# A minibinder for an ECF sigma-24 subunit

Our target was an ECF subfamily RNA polymerase sigma-24 subunit from Paenibacillaceae: MDQKMLIIRAQQGDTNSFALAVQQIQDRSFRIAYSYLHDEGASMDAVCDAVEKALINIKKLRDPDKFNTWFTRIVINQCKIHLRKTKSLIYTEDEEMMGFAASPLTDEMLDLHAMLDKQPPLIRMLIQMKYVQGYTLEEIAEMTDMPLGTVKTKIYNTIKLFKQQMVPEIKEAGC

Our starting point was a minibinder of 67 residues: MSLLDFLAGLDPSEQDLFYIFYYQFALQNGGQLTPEQLEEFKERFERFIAWRRRFLRDRDDDDDDDE

Structure prediction before any mutation:
């Protein structure tokens, strides 16, 4: 079903249409949350809290075509709230269940997140949005509520730094 | 395949991802990679790029939504 129609029906009180609209973007939203929080439990909580806020506020969305950006902004705001709570969520999952198959992260995504673990939460999230999920800089600025120039500067300065750290090693190996 | 030949096969976003992964992987391994570590990095990077290419294809809706 067309997402625009799902949102229009959700605005009219159809909670099934709302659930389907969220289902279409929830995995992408979780990966953004995880890039920021680096904690599965906190990320799931942030997305769940965002779903609740979105349901309450869906009638305020003036342009149904903006749902993905609008919802992602709510998720990001919940991530900022949950960042300070990640330390308090120690081992709430029950390892005896063998229930790890429900994770929305692939082995490839886990490798990426592990490699970025030492980067600041914002930088991890910007890299995820730009380079993994393919959002434009304009979309990222809107979803993060950051000026476009700031988004550009943070992303490109980070890439420039990474490139500068590599060039001597690549040239020495070739020589 | 040389590293330069490998990079030439990547689009610009994939090249930036290569630099991101390489830098982070090198930091985790003391700043320099042994030949074994470089091969491990290339294998992990190639699996990630293959996954990302599939992900981006699946993200795009069909273009039969045009009216």
């Amino acid at each position: 079903m067309d997402q625009k129609m799902l949102i229009i029906r959700a605005q009219q009180g159809d909670t099934n249409s709302f659930a389907l609209a969220v289902q279409q973007i929830q995995d992408r939203s979780f990966r953004i949350a995880y890039s920021y929080l680096h904690d599965e439990g906190a990320s799931m909580d942030a997305v769940c809290d965002a779903v609740e806020k979105a349901l309450i506020n869906i009638k305020k969305l003036r342009d149904p075509d903006k749902f993905n950006t609008w919802f992602t902004r709510i998720v990001i705001n919940q991530c900022k709230i949950h960042l300070r709570k990640t330390k308090s969520l120690i081992y709430t999952e029950d390892e005896e269940m063998m229930g790890f198959a429900a994770s929305p992260l692939t082995d490839e995504m886990l490798d990426l997140h592990a490699m970025l673990d030492k980067q600041p939460p914002l930088i991890r999230m910007l890299i995820q949005m730009k380079y993994v999920q393919g959002y434009t800089l304009e979309e990222i600025a809107e979803m993060t509520d950051m000026p476009l120039g700031t988004v550009k500067t943070k992303i490109y300065n980070t890439i420039k730094l990474f490139k500068q750290q590599m060039v001597p090693e690549i040239k020495e190996a070739g020589c | 395949m040389s590293l330069l030949d490998f990079l030439a096969g990547l689009d610009p976003s994939e090249q930036d991802l290569f630099y991101i992964f390489y830098y982070q992987f090198a930091l985790q391994n003391g700043g320099q990679l042994t030949p074994e570590q470089l091969e491990e990095f290339k294998e992990r990077f190639e699996r990630f790029i293959a996954w990302r290419r599939r992900f981006l294809r699946d993200r795009d809706d069909d273009d039969d939504d045009d009216e």

Every structure and outcome here came from a model's prediction, and none from an experiment.

Let's begin with the site. Binder helix 2 lay across a largely hydrophobic target surface that included L112, M115, I127, Y131, F162 and M166. Binder helix 3 ran past target E108 and D111 toward V132 and Q133, while helix 1 touched target I170. A script made each candidate by mutating the best design so far, which I'll call the template. Mutations always refer to the binder.

## Around target Y131 and M115

The first candidate was R52L/L56M, on helix 3. R52 had rested against target Y131 and hydrogen-bonded to its backbone, and L56 had touched target Q133. Where these mutations were made, predicted affinity was preserved, and the template stayed. L52 met target V132, while M56 only grazed V132 and G134. The arginine's hydrogen bond appeared dispensable, at least in this pairing.

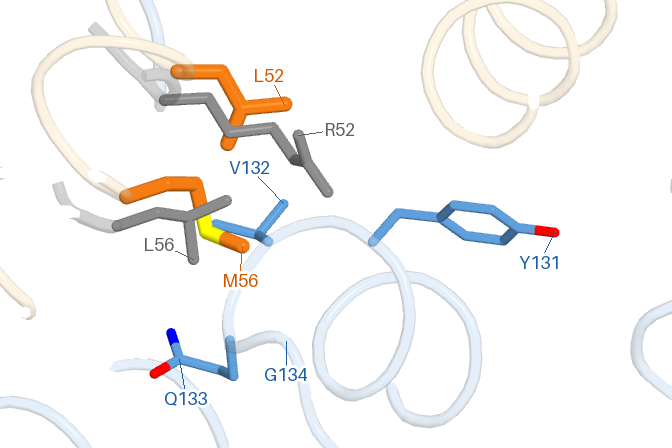
R52L/L56M beside target Y131, V132, Q133 and G134, with old side chains in gray, new ones in orange and target residues in blue. These views use one predicted model apiece and draw its polar contacts as dashes; the discussion ignores those that don't recur across predictions.

Next came Y19H/F21L, on helix 2. Y19 had lain against target K163 and M166, and F21 against target L112 and M115. When the pair was modeled, the complex was essentially unaffected, so neither mutation was kept. Both new residues held the old contacts, and L21 added target L116. Somewhat smaller side chains could apparently cover the same ground.

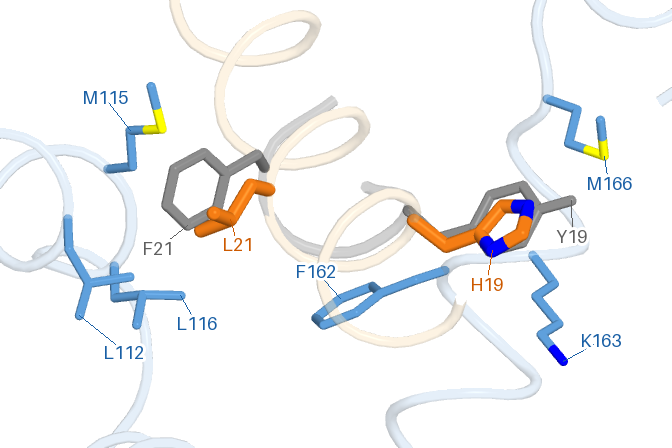
Y19H/F21L with target L112, M115, L116, K163 and M166.

In D16Y/R52I, the arginine beside target Y131 changed along with D16, which had hydrogen-bonded to Y131, touched target I159 and formed a salt bridge with target K163. The direction for predicted binding was downward, and the candidate was dropped. It could not be placed reliably on the target, so there were no new contacts to read. Trading a small, well-paired acid for a bulky ring was a plausible cause, though neither mutation was tested alone.

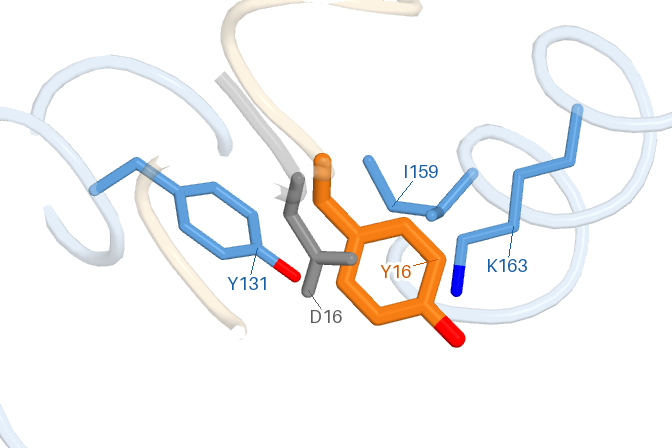
D16Y laid onto the earlier design's pose, with target Y131, I159 and K163.

Q24L/R52Q paired another replacement of that arginine with a change at Q24, which had sat against target M115 and L116. With these mutations, predicted affinity fell, and the template stood. The binding geometry was uncertain. Leucine removed an amide that may have suited position 24, but R52Q could also have been responsible.

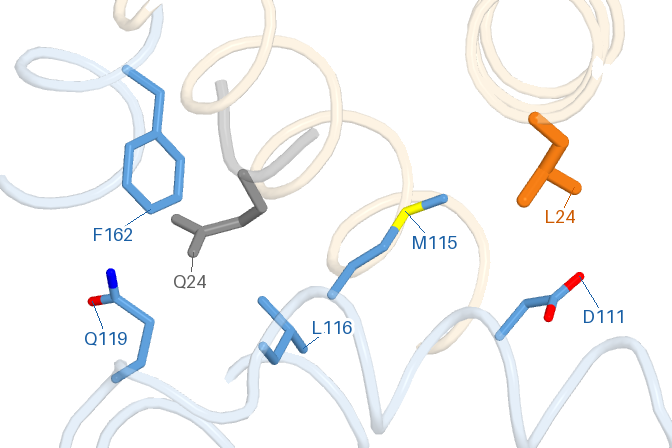
Q24L laid onto the earlier design's pose, near target M115, L116 and Q119.

## The flanks at target Q133 and M166

F55Y added a hydroxyl to a helix 3 ring that had leaned on target R28 and Q133. The modeled complex was about as stable as before, and the mutation was left behind. Y55 kept both neighbors and hydrogen-bonded to Q133. Such a bond may have gained little because it had to compete with water.

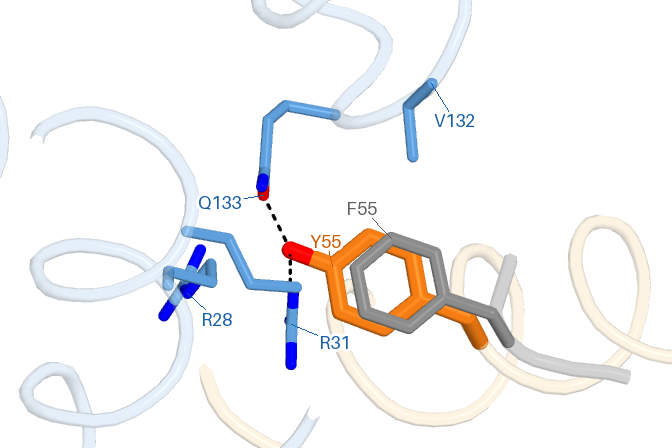
F55Y among target R28, R31, V132 and Q133.

Back on helix 2, Y22L/Y23F replaced adjacent tyrosines. Y22 had touched target M166 and hydrogen-bonded to E169, and Y23 had touched target F162 and Q165. Predicted binding moved in neither direction, leaving the template as it was. L22 gave up the hydrogen bond and reached target I170, while F23 added target M166. I would infer that nonpolar contact mattered more here than either hydroxyl.

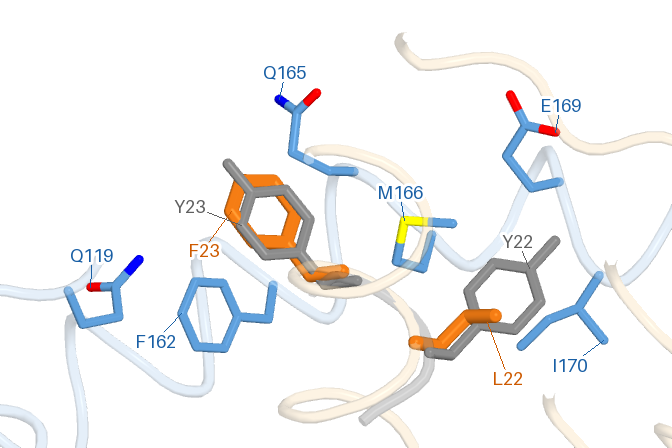
Y22L/Y23F with target F162, Q165, M166, E169 and I170.

## The hydrophobic center and its surroundings

I20F/R52Q altered the arginine at target Y131 together with I20, which had nestled among target I127, Y131, I159 and F162. Where this pair was introduced, computed affinity declined, and the candidate was set aside. No dependable arrangement of the complex emerged. Phenylalanine may have crowded a pocket that fitted isoleucine, although both candidates carrying R52Q lost ground, so that mutation remained a suspect too.

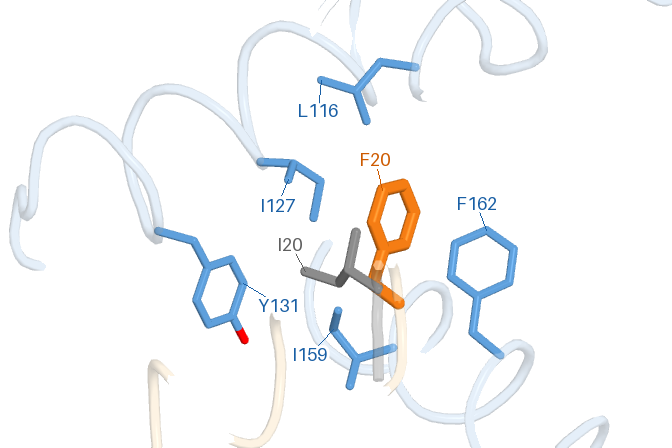
I20F among target L116, I127, Y131, I159 and F162.

Now consider L4Q/F21M. L4, on helix 1, had made no lasting contact with the target, while F21 had pressed on target L112 and M115. When these mutations were modeled, the complex was greatly stabilized, and this became the template. M21 kept the same partners, Q4 merely brushed target A173 and C175, and binder D16 lost its salt bridge to target K163. Those contacts did not explain so large a gain. Flexible methionine may have fitted better than the ring, but its effect could not be separated from that of L4Q.

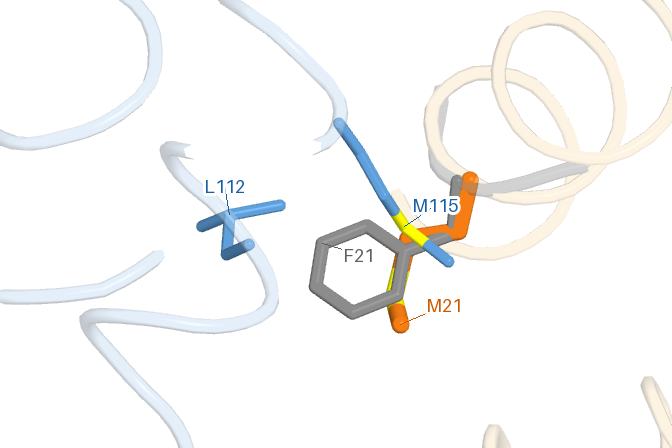
F21M against target L112 and M115.

A26T enlarged a helix 2 residue that had no regular partner on the target. The result for predicted binding was no real change, and alanine stayed. Threonine found no steady partner either, which probably explained the indifference, although binder L3 picked up target M166.

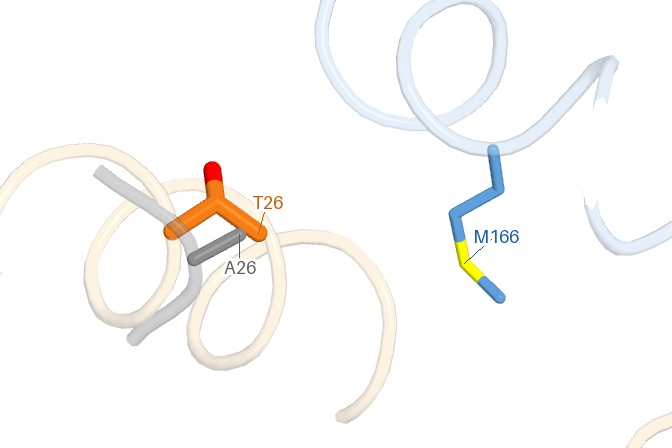
A26T near target M166.

L17E/F48I involved helices 2 and 3. L17 had rested on target Y131, and F48 on target E108 and L112. With this pair, predicted affinity dropped sharply, and the template was retained. The model gave no trustworthy placement. Burying a charge at position 17 could have been costly, as could shrinking the ring at 48, and either might have dominated.

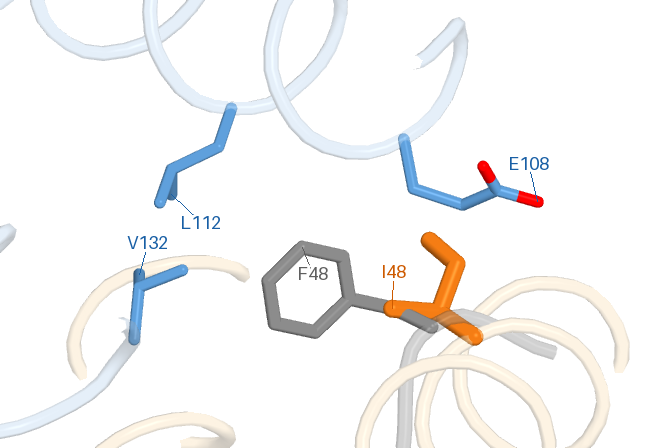
F48I laid onto the earlier design's pose, with target E108, L112 and V132.

## Along binder helix 2

S13D changed a serine near the start of helix 2 that touched target Y131 in the template. Once it was modeled, the complex was stabilized, and the mutation was carried forward. D13 stayed against Y131 and formed a salt bridge with target K130. Here a single mutation earned the credit, most likely by placing a negative charge within reach of the lysine.

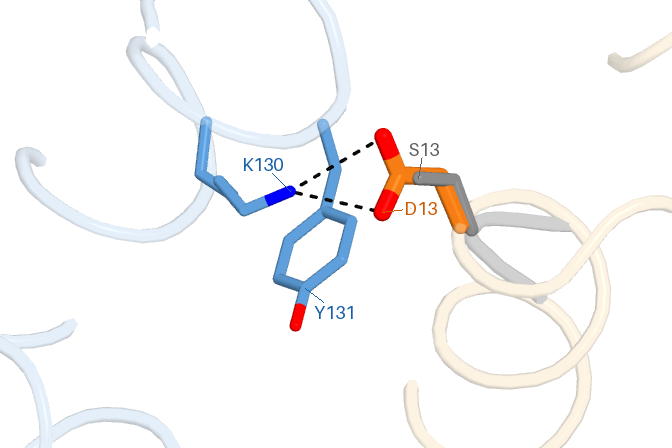
S13D beside target K130 and Y131.

Farther along came Y19S/Q28E. Y19 had covered target K163 and M166, while Q28 had only skimmed target A114 and M115. Predicted binding went steeply downward, and the candidate was discarded. S19 kept K163 but lost M166, and E28 remained peripheral. Among other shifts, binder Q24 lost target L116, and binder D16 regained its salt bridge. Since histidine had been tolerated at 19, losing the ring altogether was a reasonable explanation, though the new charge at 28 may also have hurt.

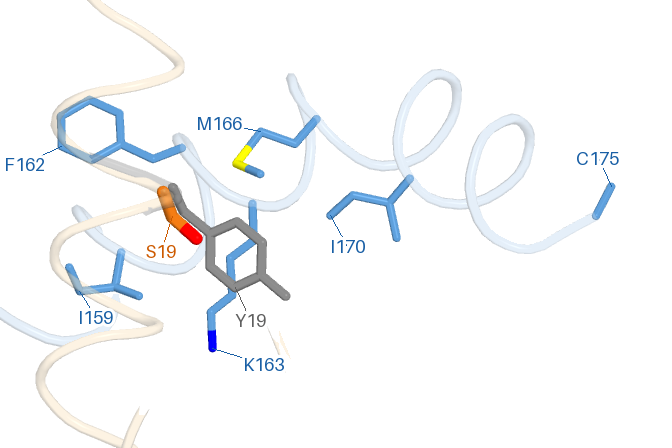
Y19S with target I159, F162, K163, M166 and I170.

Y23I/Q24N changed the tyrosine on target F162 and Q165 and the glutamine on target M115 and L116. Where both were replaced, expected affinity held level, and the template stayed. The new residues kept those partners, I23 added target M166, and N24 hydrogen-bonded to target Q119. Binder Q28 also bonded to the target backbone, but helix 3 lost packing against target R31, M109 and Y131. The gains and losses may have canceled.

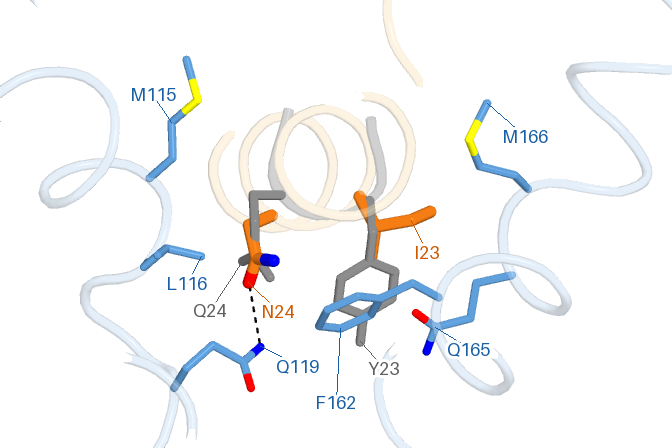
Y23I/Q24N with target M115, L116, Q119, F162, Q165 and M166.

Y22V/Q24N combined the same shortening of Q24 with a change at Y22, which by then lay against target M166 and I170. When this pair was modeled, the complex became more stable, giving us a new template. V22 kept both contacts, and N24 again bonded to target Q119. Binder Y23 and A26 now reached target M166, and binder Y19 reached target V167. The smaller residues may have let the helix settle closer. Because Q24N had brought no net gain alongside Y23I, I would not credit its hydrogen bond alone.

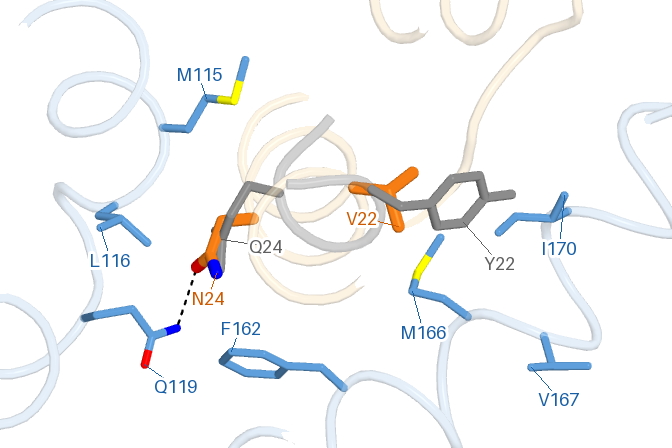
Y22V/Q24N with target M115, L116, Q119, M166, V167 and I170.

## The edges of the interface

S2T added a methyl group in the binder's opening loop, where serine had no persistent target contact. Predicted binding showed no clear movement, and the mutation was not adopted. Binder P35 gained a contact with target A173, but T2 itself stayed unengaged, presumably why it mattered so little.

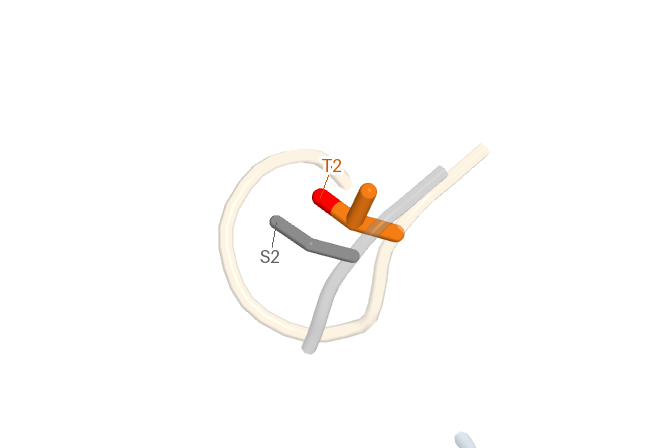
S2T, with no target residue close enough to be drawn.

V22L/F55Y revisited both flanks. V22 had touched target M166 and I170, and F55 had touched target R31, V132 and Q133. With these mutations, computed affinity was maintained, and so was the template. L22 held the same partners, whereas Y55 kept only Q133. Position 22 seemed to accept either aliphatic residue, and tyrosine at 55 again offered no evident advantage.

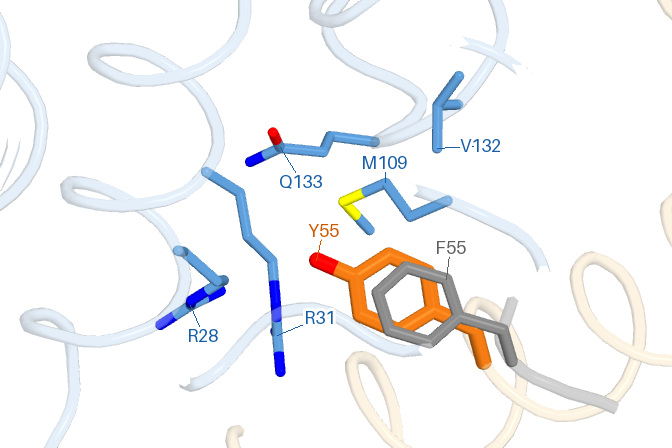
F55Y with target R28, R31, M109, V132 and Q133.

A26T/R59L changed an alanine now touching target M166 and a helix 3 arginine that hydrogen-bonded to the backbone of target Q133. In the model, the complex's stability was little affected, and neither mutation was kept. T26 stayed on M166, while L59 traded the hydrogen bond for contact with target R28. The exchange may have been roughly even.

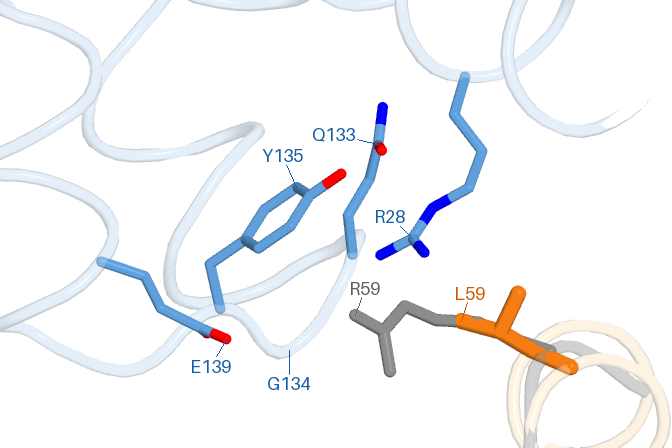
R59L near target R28, Q133, G134, Y135 and E139.

## The whole interface

The best design carried L4Q/S13D/F21M/Y22V/Q24N. It was predicted to bind far better than the starting design, and its interface was modeled with confidence.

Here is its sequence: MSLQDFLAGLDPDEQDLFYIMVYNFALQNGGQLTPEQLEEFKERFERFIAWRRRFLRDRDDDDDDDE

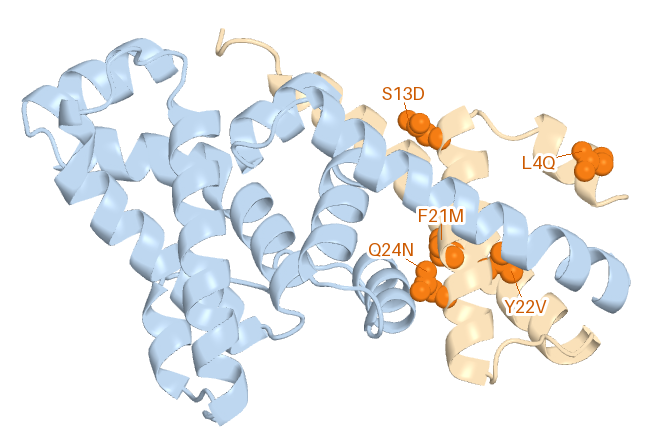
The whole final complex, with the target in pale blue, the binder in pale orange and side chains that differ from the start as orange spheres.

So what did this target want? The predictions favored a hydrophobic face on binder helix 2, with L17 on target Y131, I20 in the pocket beside it, and a ring at 19 near target K163. Methionine at 21, on target L112 and M115, was favored together with glutamine at 4. Compact valine at 22, on target M166 and I170, was favored together with asparagine at 24, which bonded to target Q119. Position 23 accepted aromatic or aliphatic side chains.

Around that face, the predictions favored complementary charges, most clearly binder D13 opposite target K130. The best design also paired binder D16 with target K163 and binder R44 with target D111. On helix 3 it kept F48 and W51 against the target's E108 region, while the changes tried at 55, 56 and 59 made little difference.

As for what to avoid, the predictions argued against bulky rings at 16 or 20, acids at 17 or 28, serine at 19, leucine at 24, isoleucine at 48, and glutamine or isoleucine at 52. Each of those came paired with another mutation, so treat them as cautions about the combinations tried.